Designing an antibody Fv against Csm2

The target is the CRISPR system Cms protein Csm2 from Negativicutes.

Target sequence: MSTNLVDKAQSVIPSLMQDNRGDIKLKANQIRKFLSAVTTLTNKVNRYKMKHPHEKTLPDDLAAQVQYLRVKMAYQAGRDKAVKDFVEKAQLDAVICGIKNSIETYEKFARYMEALVAYHKYYGGKD

Starting Fv, numbered sequentially along each chain: VH: QVQLQESGPGLVKPSQTLSLTCSFSGFSLDSGSGGSGWIRQPSGKGLEWLAYIFGDGSTEYNPSLKSRLTISKDTSKNQVSLKITSVTAADTAVYFCARQGKLFSLYWGQGTLVTVSS VL: DIQMTQSTSSLSASVGDRVTITCRASQRIDRRLAWYQQKPGKAVKLLIYYGRPLESGVPSRFSGSGSGTDYTLTISSLQQEDFATYFCQQRESDVLTFGQGTKLEIK

All structures and binding outcomes here are computer predictions, not measurements.

Is the variant with heavy Q100L and light P53Y worth pursuing for binding? No, it is predicted to bind far worse than the starting design, which remains the running best. Heavy Gln100, in CDR-H3, starts out hydrogen bonded to and resting against target Gln18, while light Pro53, in CDR-L2, lies against target Tyr123. Leucine cannot make that side-chain hydrogen bond, and tyrosine is much bulkier than proline. However, the variant cannot be placed reliably on the target, so the cause stays open.

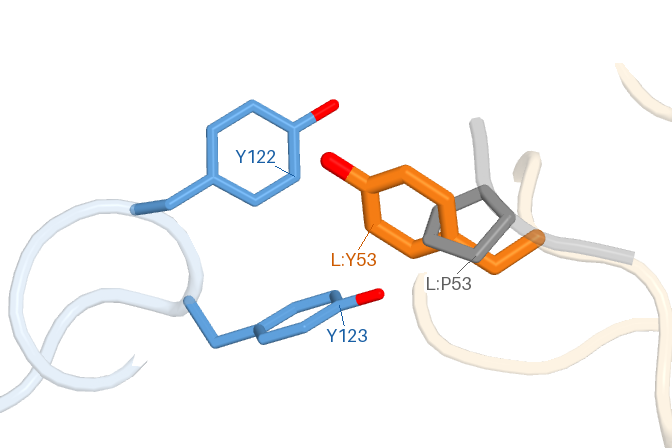
Light P53Y near target Tyr122 and Tyr123, with the old side chain gray, the new one orange and the target residues blue. Each close-up shows one of several predicted models, with close polar atoms joined by dashes; the discussion ignores those that don't recur across predictions.

Which direction does binding move with heavy G101H and light P53G? Upward, in the prediction, and this variant becomes the running best. Heavy position 101, in CDR-H3, hydrogen bonds to target Gln18 through its backbone, so histidine can keep the bond that glycine makes. Light Gly53 gives up the proline's contact with target Tyr123. These contacts do not explain the gain, and neither mutation can be credited alone.

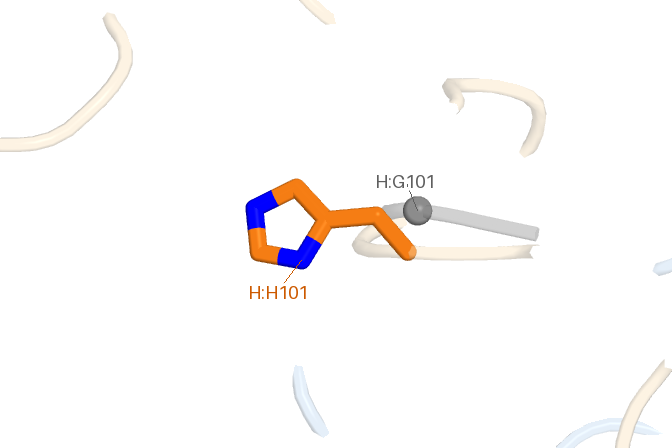
Heavy G101H, with no target residue close enough to be drawn.

Briefly, what do heavy F54N and heavy F104D do to binding? They are predicted to impair it greatly, and both are dropped. In CDR-H2, heavy Asn54 meets target Asn20 just as the phenylalanine does. In CDR-H3, heavy Phe104 covers target Gly22 and Asp23, whereas aspartate only grazes target Gln18 and Arg21. New contacts elsewhere, including light Tyr49 against target Tyr123, do not compensate. A negative charge near target Asp23 may be the trouble, though the pair hides each mutation's share.

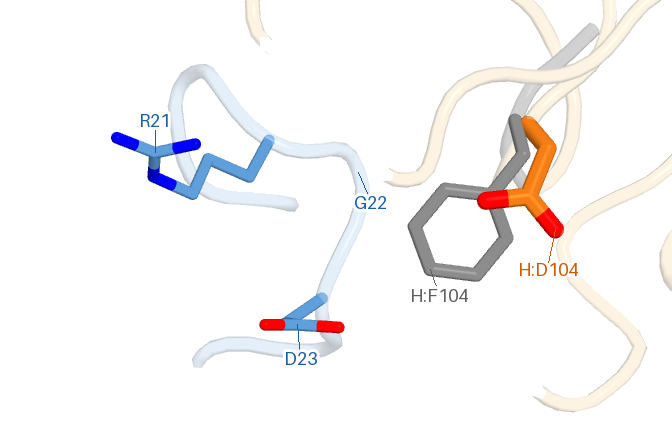
Heavy F104D beside target Arg21, Gly22 and Asp23.

Is light R31Y affinity-enhancing, affinity-reducing or neutral? It is computed to be affinity-enhancing and joins the running best. Light Arg31, in CDR-L1, by now only brushes target Tyr122, and the tyrosine makes no lasting contact. Elsewhere, light Arg52 settles against target Tyr122 and hydrogen bonds to its backbone, and the backbone of light Ser93 bonds to target Arg21. The benefit may therefore be indirect.

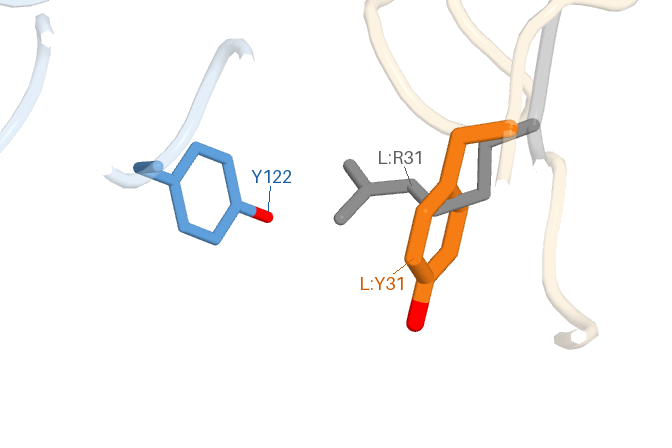
Light R31Y beside target Tyr122.

Does light Y50D leave the Fv binding better or worse than the running best? Far worse, by prediction, so it is dropped. Light Tyr50, in CDR-L2, lies against target Tyr123 and hydrogen bonds to the backbone of target Gly124. Aspartate scarcely reaches target Tyr123, and heavy Phe104 also loses its contact with target Asp23. A short, charged side chain is probably a poor substitute for a ring that offers both a broad surface and a hydroxyl.

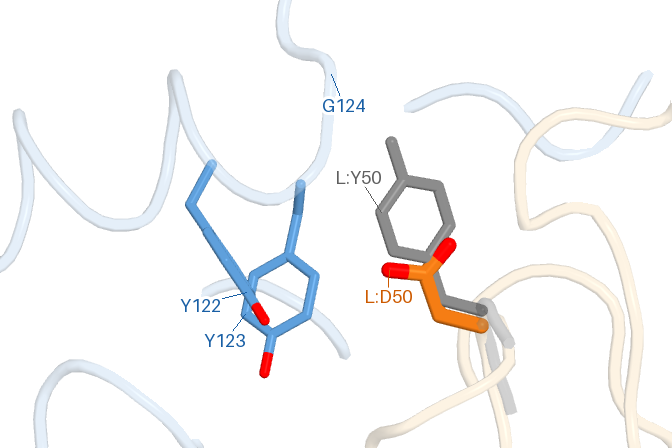
Light Y50D beside target Tyr122, Tyr123 and Gly124.

Is the variant with light Y49L and light R52F worth pursuing? No, its modelled binding is far worse, and the running best stands. Light Tyr49, a framework residue, touches target Pro14 and Tyr123, while leucine only skims the proline. In CDR-L2, light Phe52 rests against target Tyr122 and Tyr123 but lacks the arginine's hydrogen bonds to target Tyr122. Either the lost ring or the lost polar bonds could account for the fall.

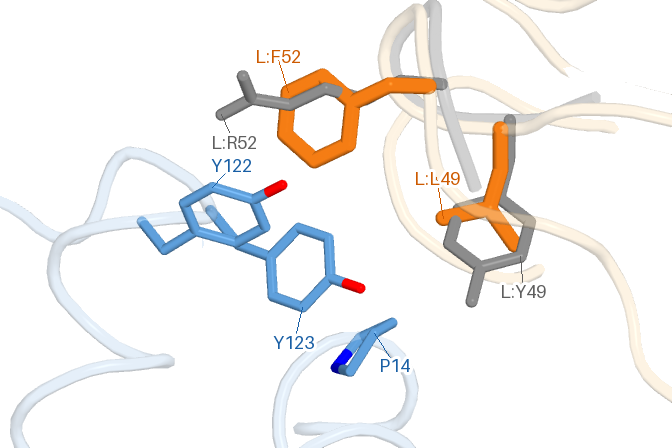
Light R52F and light Y49L beside target Pro14, Tyr122 and Tyr123.

Which way does binding move with heavy F104G and light E92Y? Predicted binding moves upward, and both mutations are carried forward. Heavy Gly104 surrenders the ring's packing against target Gly22 and Asp23, leaving only faint contacts. Light Tyr92, in CDR-L3, keeps the glutamate's hydrogen bond to target Arg21, which comes from the light chain's backbone. Light Arg91 gains packing against target Arg21, while heavy Ser58 and light Ser93 lose hydrogen bonds. Removing bulk may let the target loop settle differently, but neither mutation is isolated. The ring at heavy position 104 is at least dispensable in this combination.

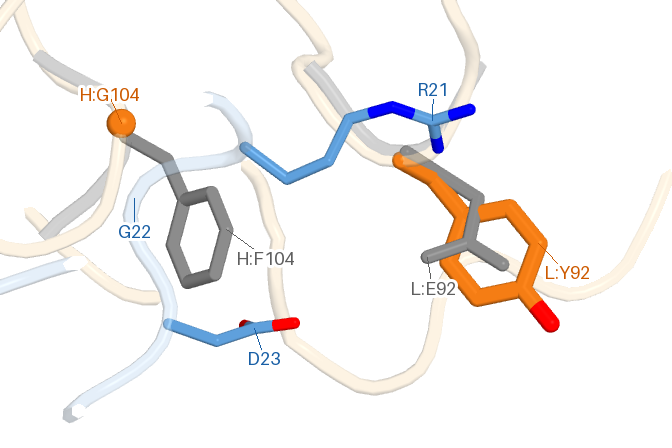
Heavy F104G and light E92Y beside target Arg21, Gly22 and Asp23.

In brief, how do light G53M and light R91E affect binding? They impair it severely in the prediction, and neither is kept. Light Gly53 has only a glancing contact with target Tyr123. Light Arg91, in CDR-L3, hydrogen bonds to the backbone of target Asn20 and lies against target Arg21. The variant adds bulk at one site and reverses the charge at the other, but it yields no trustworthy bound structure from which to read the cause.

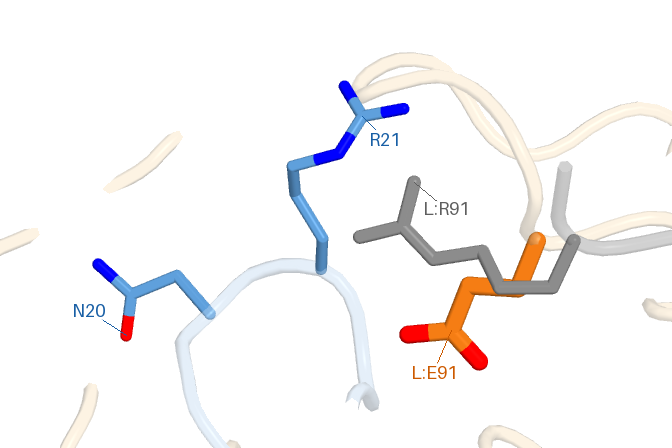
Light R91E beside target Asn20 and Arg21.

Does heavy Q100K count as affinity-enhancing, affinity-reducing or neutral? It is predicted to be about neutral, so the running best keeps glutamine. Heavy Gln100 now hydrogen bonds to the backbone of target Asp19, and lysine bonds to that of target Asn20 instead. Light Arg91 shifts its bonding from the backbone of target Asn20 to that of target Arg21 and Gly22. This loop seems to offer long hydrogen bond donors several comparable arrangements.

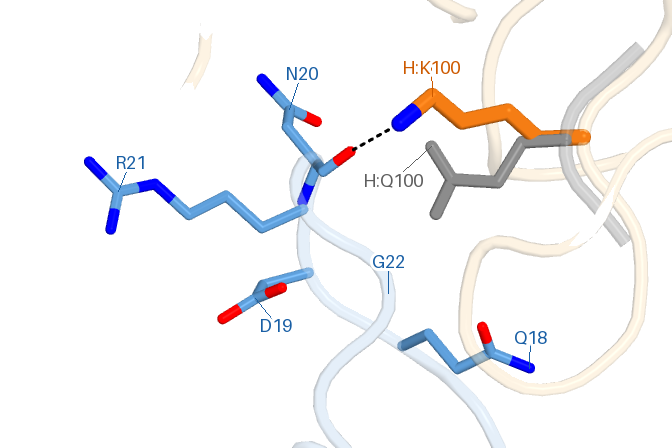
Heavy Q100K beside the target loop from Gln18 to Gly22.

Is binding better or worse than the running best with light Y49N? It is computed to be far worse, and the tyrosine stays. Light Tyr49 spans target Pro14 and Tyr123, but asparagine loses the proline and hardly meets the tyrosine. Neighbouring light Tyr50 also loses its bond to target Gly124. Aromatic rings pack well against proline and tyrosine, and this single mutation suggests that a small amide cannot fill the role.

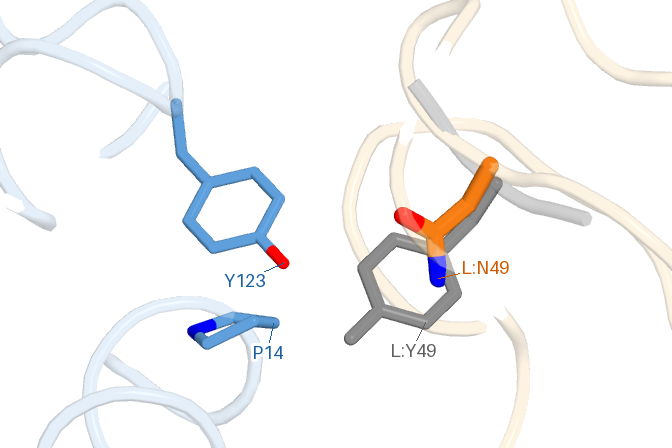
Light Y49N beside target Pro14 and Tyr123.

Is heavy F54V together with light Y49N worth pursuing? No, this variant is expected to bind far worse and is set aside. Heavy Val54 preserves the phenylalanine's contact with target Asn20, while light Asn49 has no stable hold on target Pro14, Tyr123 or anything else. Since light Y49N causes a large fall alone, it could explain this one, leaving the effect of valine unknown.

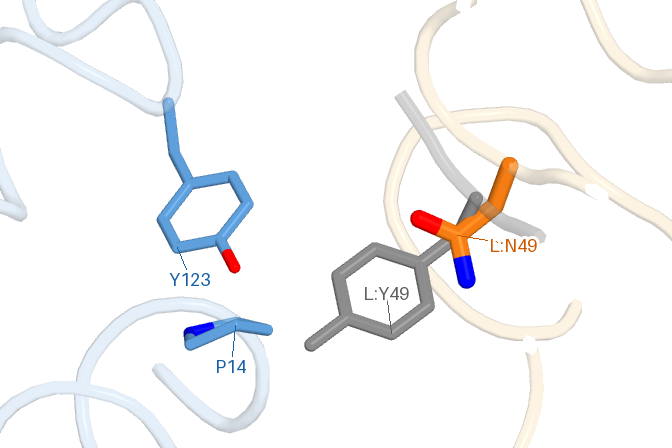
Light Y49N, shown with target Pro14 and Tyr123.

Which direction does binding move with light R91E alone? Sharply downward, as modelled, so arginine is retained. Light Arg91 sits close to the like charge of target Arg21, which makes glutamate look attractive on paper. Yet glutamate makes only marginal contact there, forms no salt bridge and loses the bond to the backbone of target Asn20. Heavy Gln100 and light Tyr50 lose hydrogen bonds too. Arginine's reach and ability to donate hydrogen bonds apparently outweigh the repulsion.

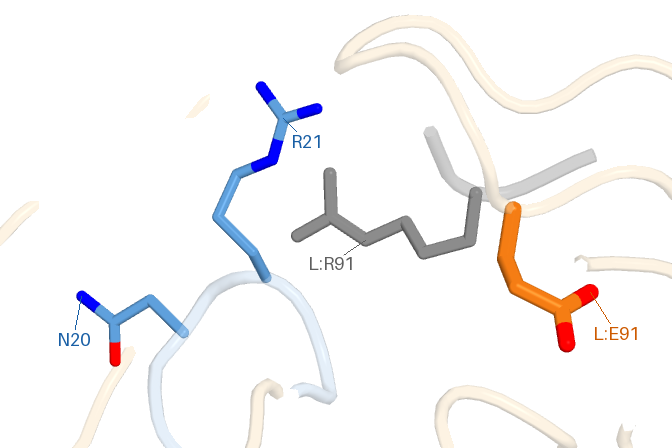
Light R91E, shown with target Asn20 and Arg21.

Briefly, what do heavy K102W and light Y50L do to binding? They are predicted to impair it greatly and are discarded. In the running best, heavy Lys102 of CDR-H3 leans on target Pro14, and light Tyr50 engages target Tyr123 and Gly124. Tryptophan may be too bulky, and leucine lacks tyrosine's ring and hydroxyl. With no dependable placement of the variant, both explanations remain guesses.

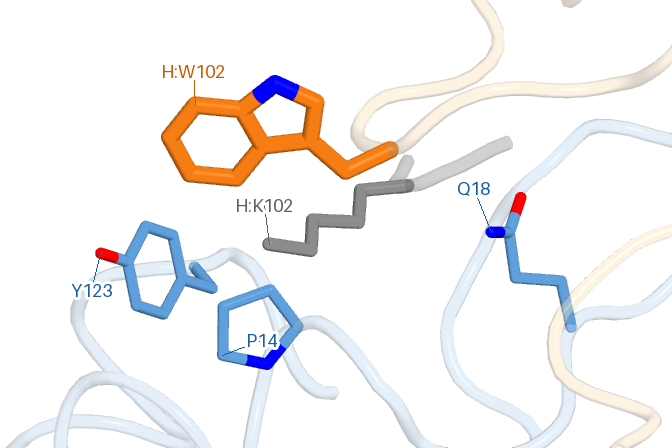
Heavy K102W beside target Pro14, Gln18 and Tyr123.

Is the variant with heavy F54P and light R91F affinity-enhancing, affinity-reducing or neutral? Affinity-reducing, by computation, and the running best is unchanged. Heavy Pro54 keeps little of the contact with target Asn20, although heavy Tyr52 moves against that residue. Light Phe91 only grazes target Arg21 and cannot supply the arginine's hydrogen bond. This fits a need for a donor at light position 91, but the proline may contribute as well.

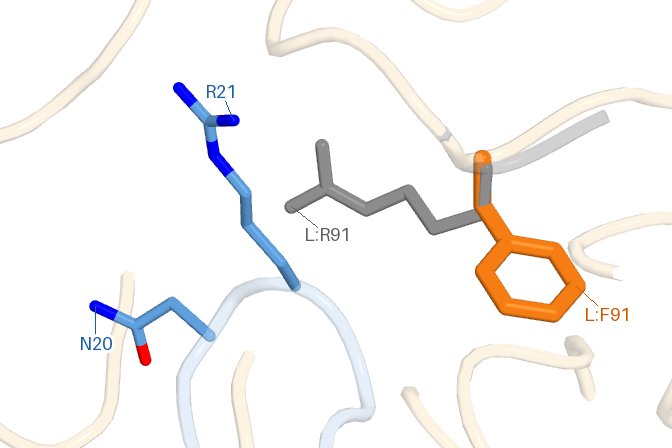
Light R91F beside target Asn20 and Arg21.

Does light Y50T leave binding better or worse than the running best? Worse, in the prediction, so it is not adopted. Threonine still contacts target Tyr123 but lacks the bond to the backbone of target Gly124, and light Tyr49 slips off target Tyr123. The fall is smaller than with aspartate in an earlier background, perhaps because threonine is uncharged and preserves some packing.

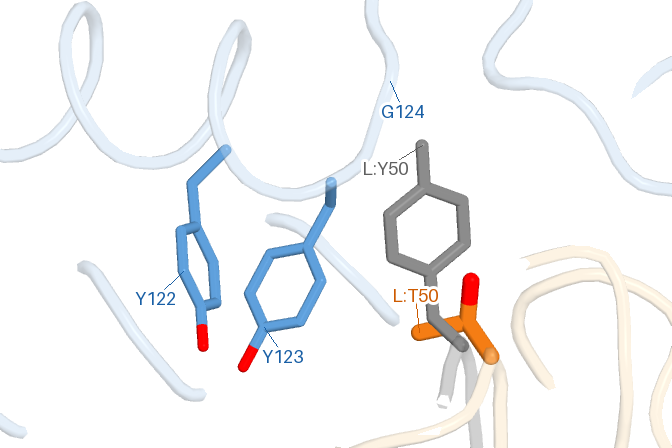
Light Y50T beside target Tyr122, Tyr123 and Gly124.

The best design overall carries heavy G101H and F104G with light R31Y, P53G and E92Y. It is predicted to bind far better than the start, and its interface is modelled with confidence.

Final Fv: VH: QVQLQESGPGLVKPSQTLSLTCSFSGFSLDSGSGGSGWIRQPSGKGLEWLAYIFGDGSTEYNPSLKSRLTISKDTSKNQVSLKITSVTAADTAVYFCARQHKLGSLYWGQGTLVTVSS VL: DIQMTQSTSSLSASVGDRVTITCRASQRIDYRLAWYQQKPGKAVKLLIYYGRGLESGVPSRFSGSGSGTDYTLTISSLQQEDFATYFCQQRYSDVLTFGQGTKLEIK

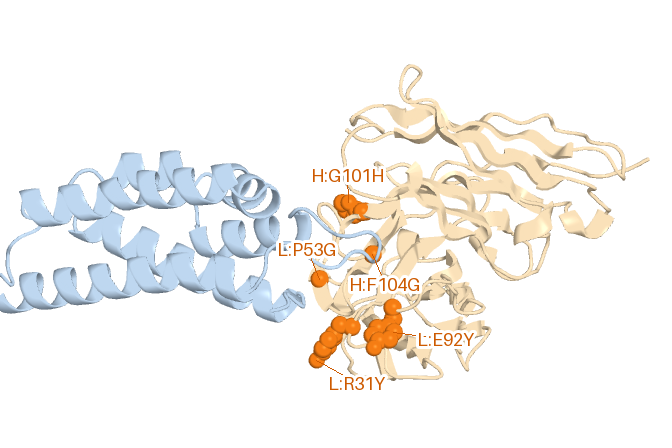
The whole final complex, with the target pale blue, the binder pale orange and the side chains that differ from the start as orange spheres.

The predictions favor aromatic and nonpolar cover over target Pro14 and Tyr123, both in helices. Single mutations support tyrosine at light positions 49 and 50, the latter also bonding to the backbone of target Gly124. Heavy Lys102 and Leu103 add packing on this patch, and light Arg52 holds target Tyr122, though none of these is tested alone.

Along the target loop from Gln18 to Asp23, the predictions favor long hydrogen bond donors that reach the backbone: arginine at light position 91, and glutamine or lysine at heavy position 100. Heavy Phe54 rests against target Asn20, and modelled salt bridges join light Asp94 to target Arg21 and light Arg32 to target Asp23.

The predicted gains come from variants that leave this core intact and change positions around it. The changes to avoid are smaller, nonaromatic side chains at light positions 49 and 50, a charge reversal at light position 91 based on the neighbouring charge alone, and possibly an acidic residue at heavy position 104.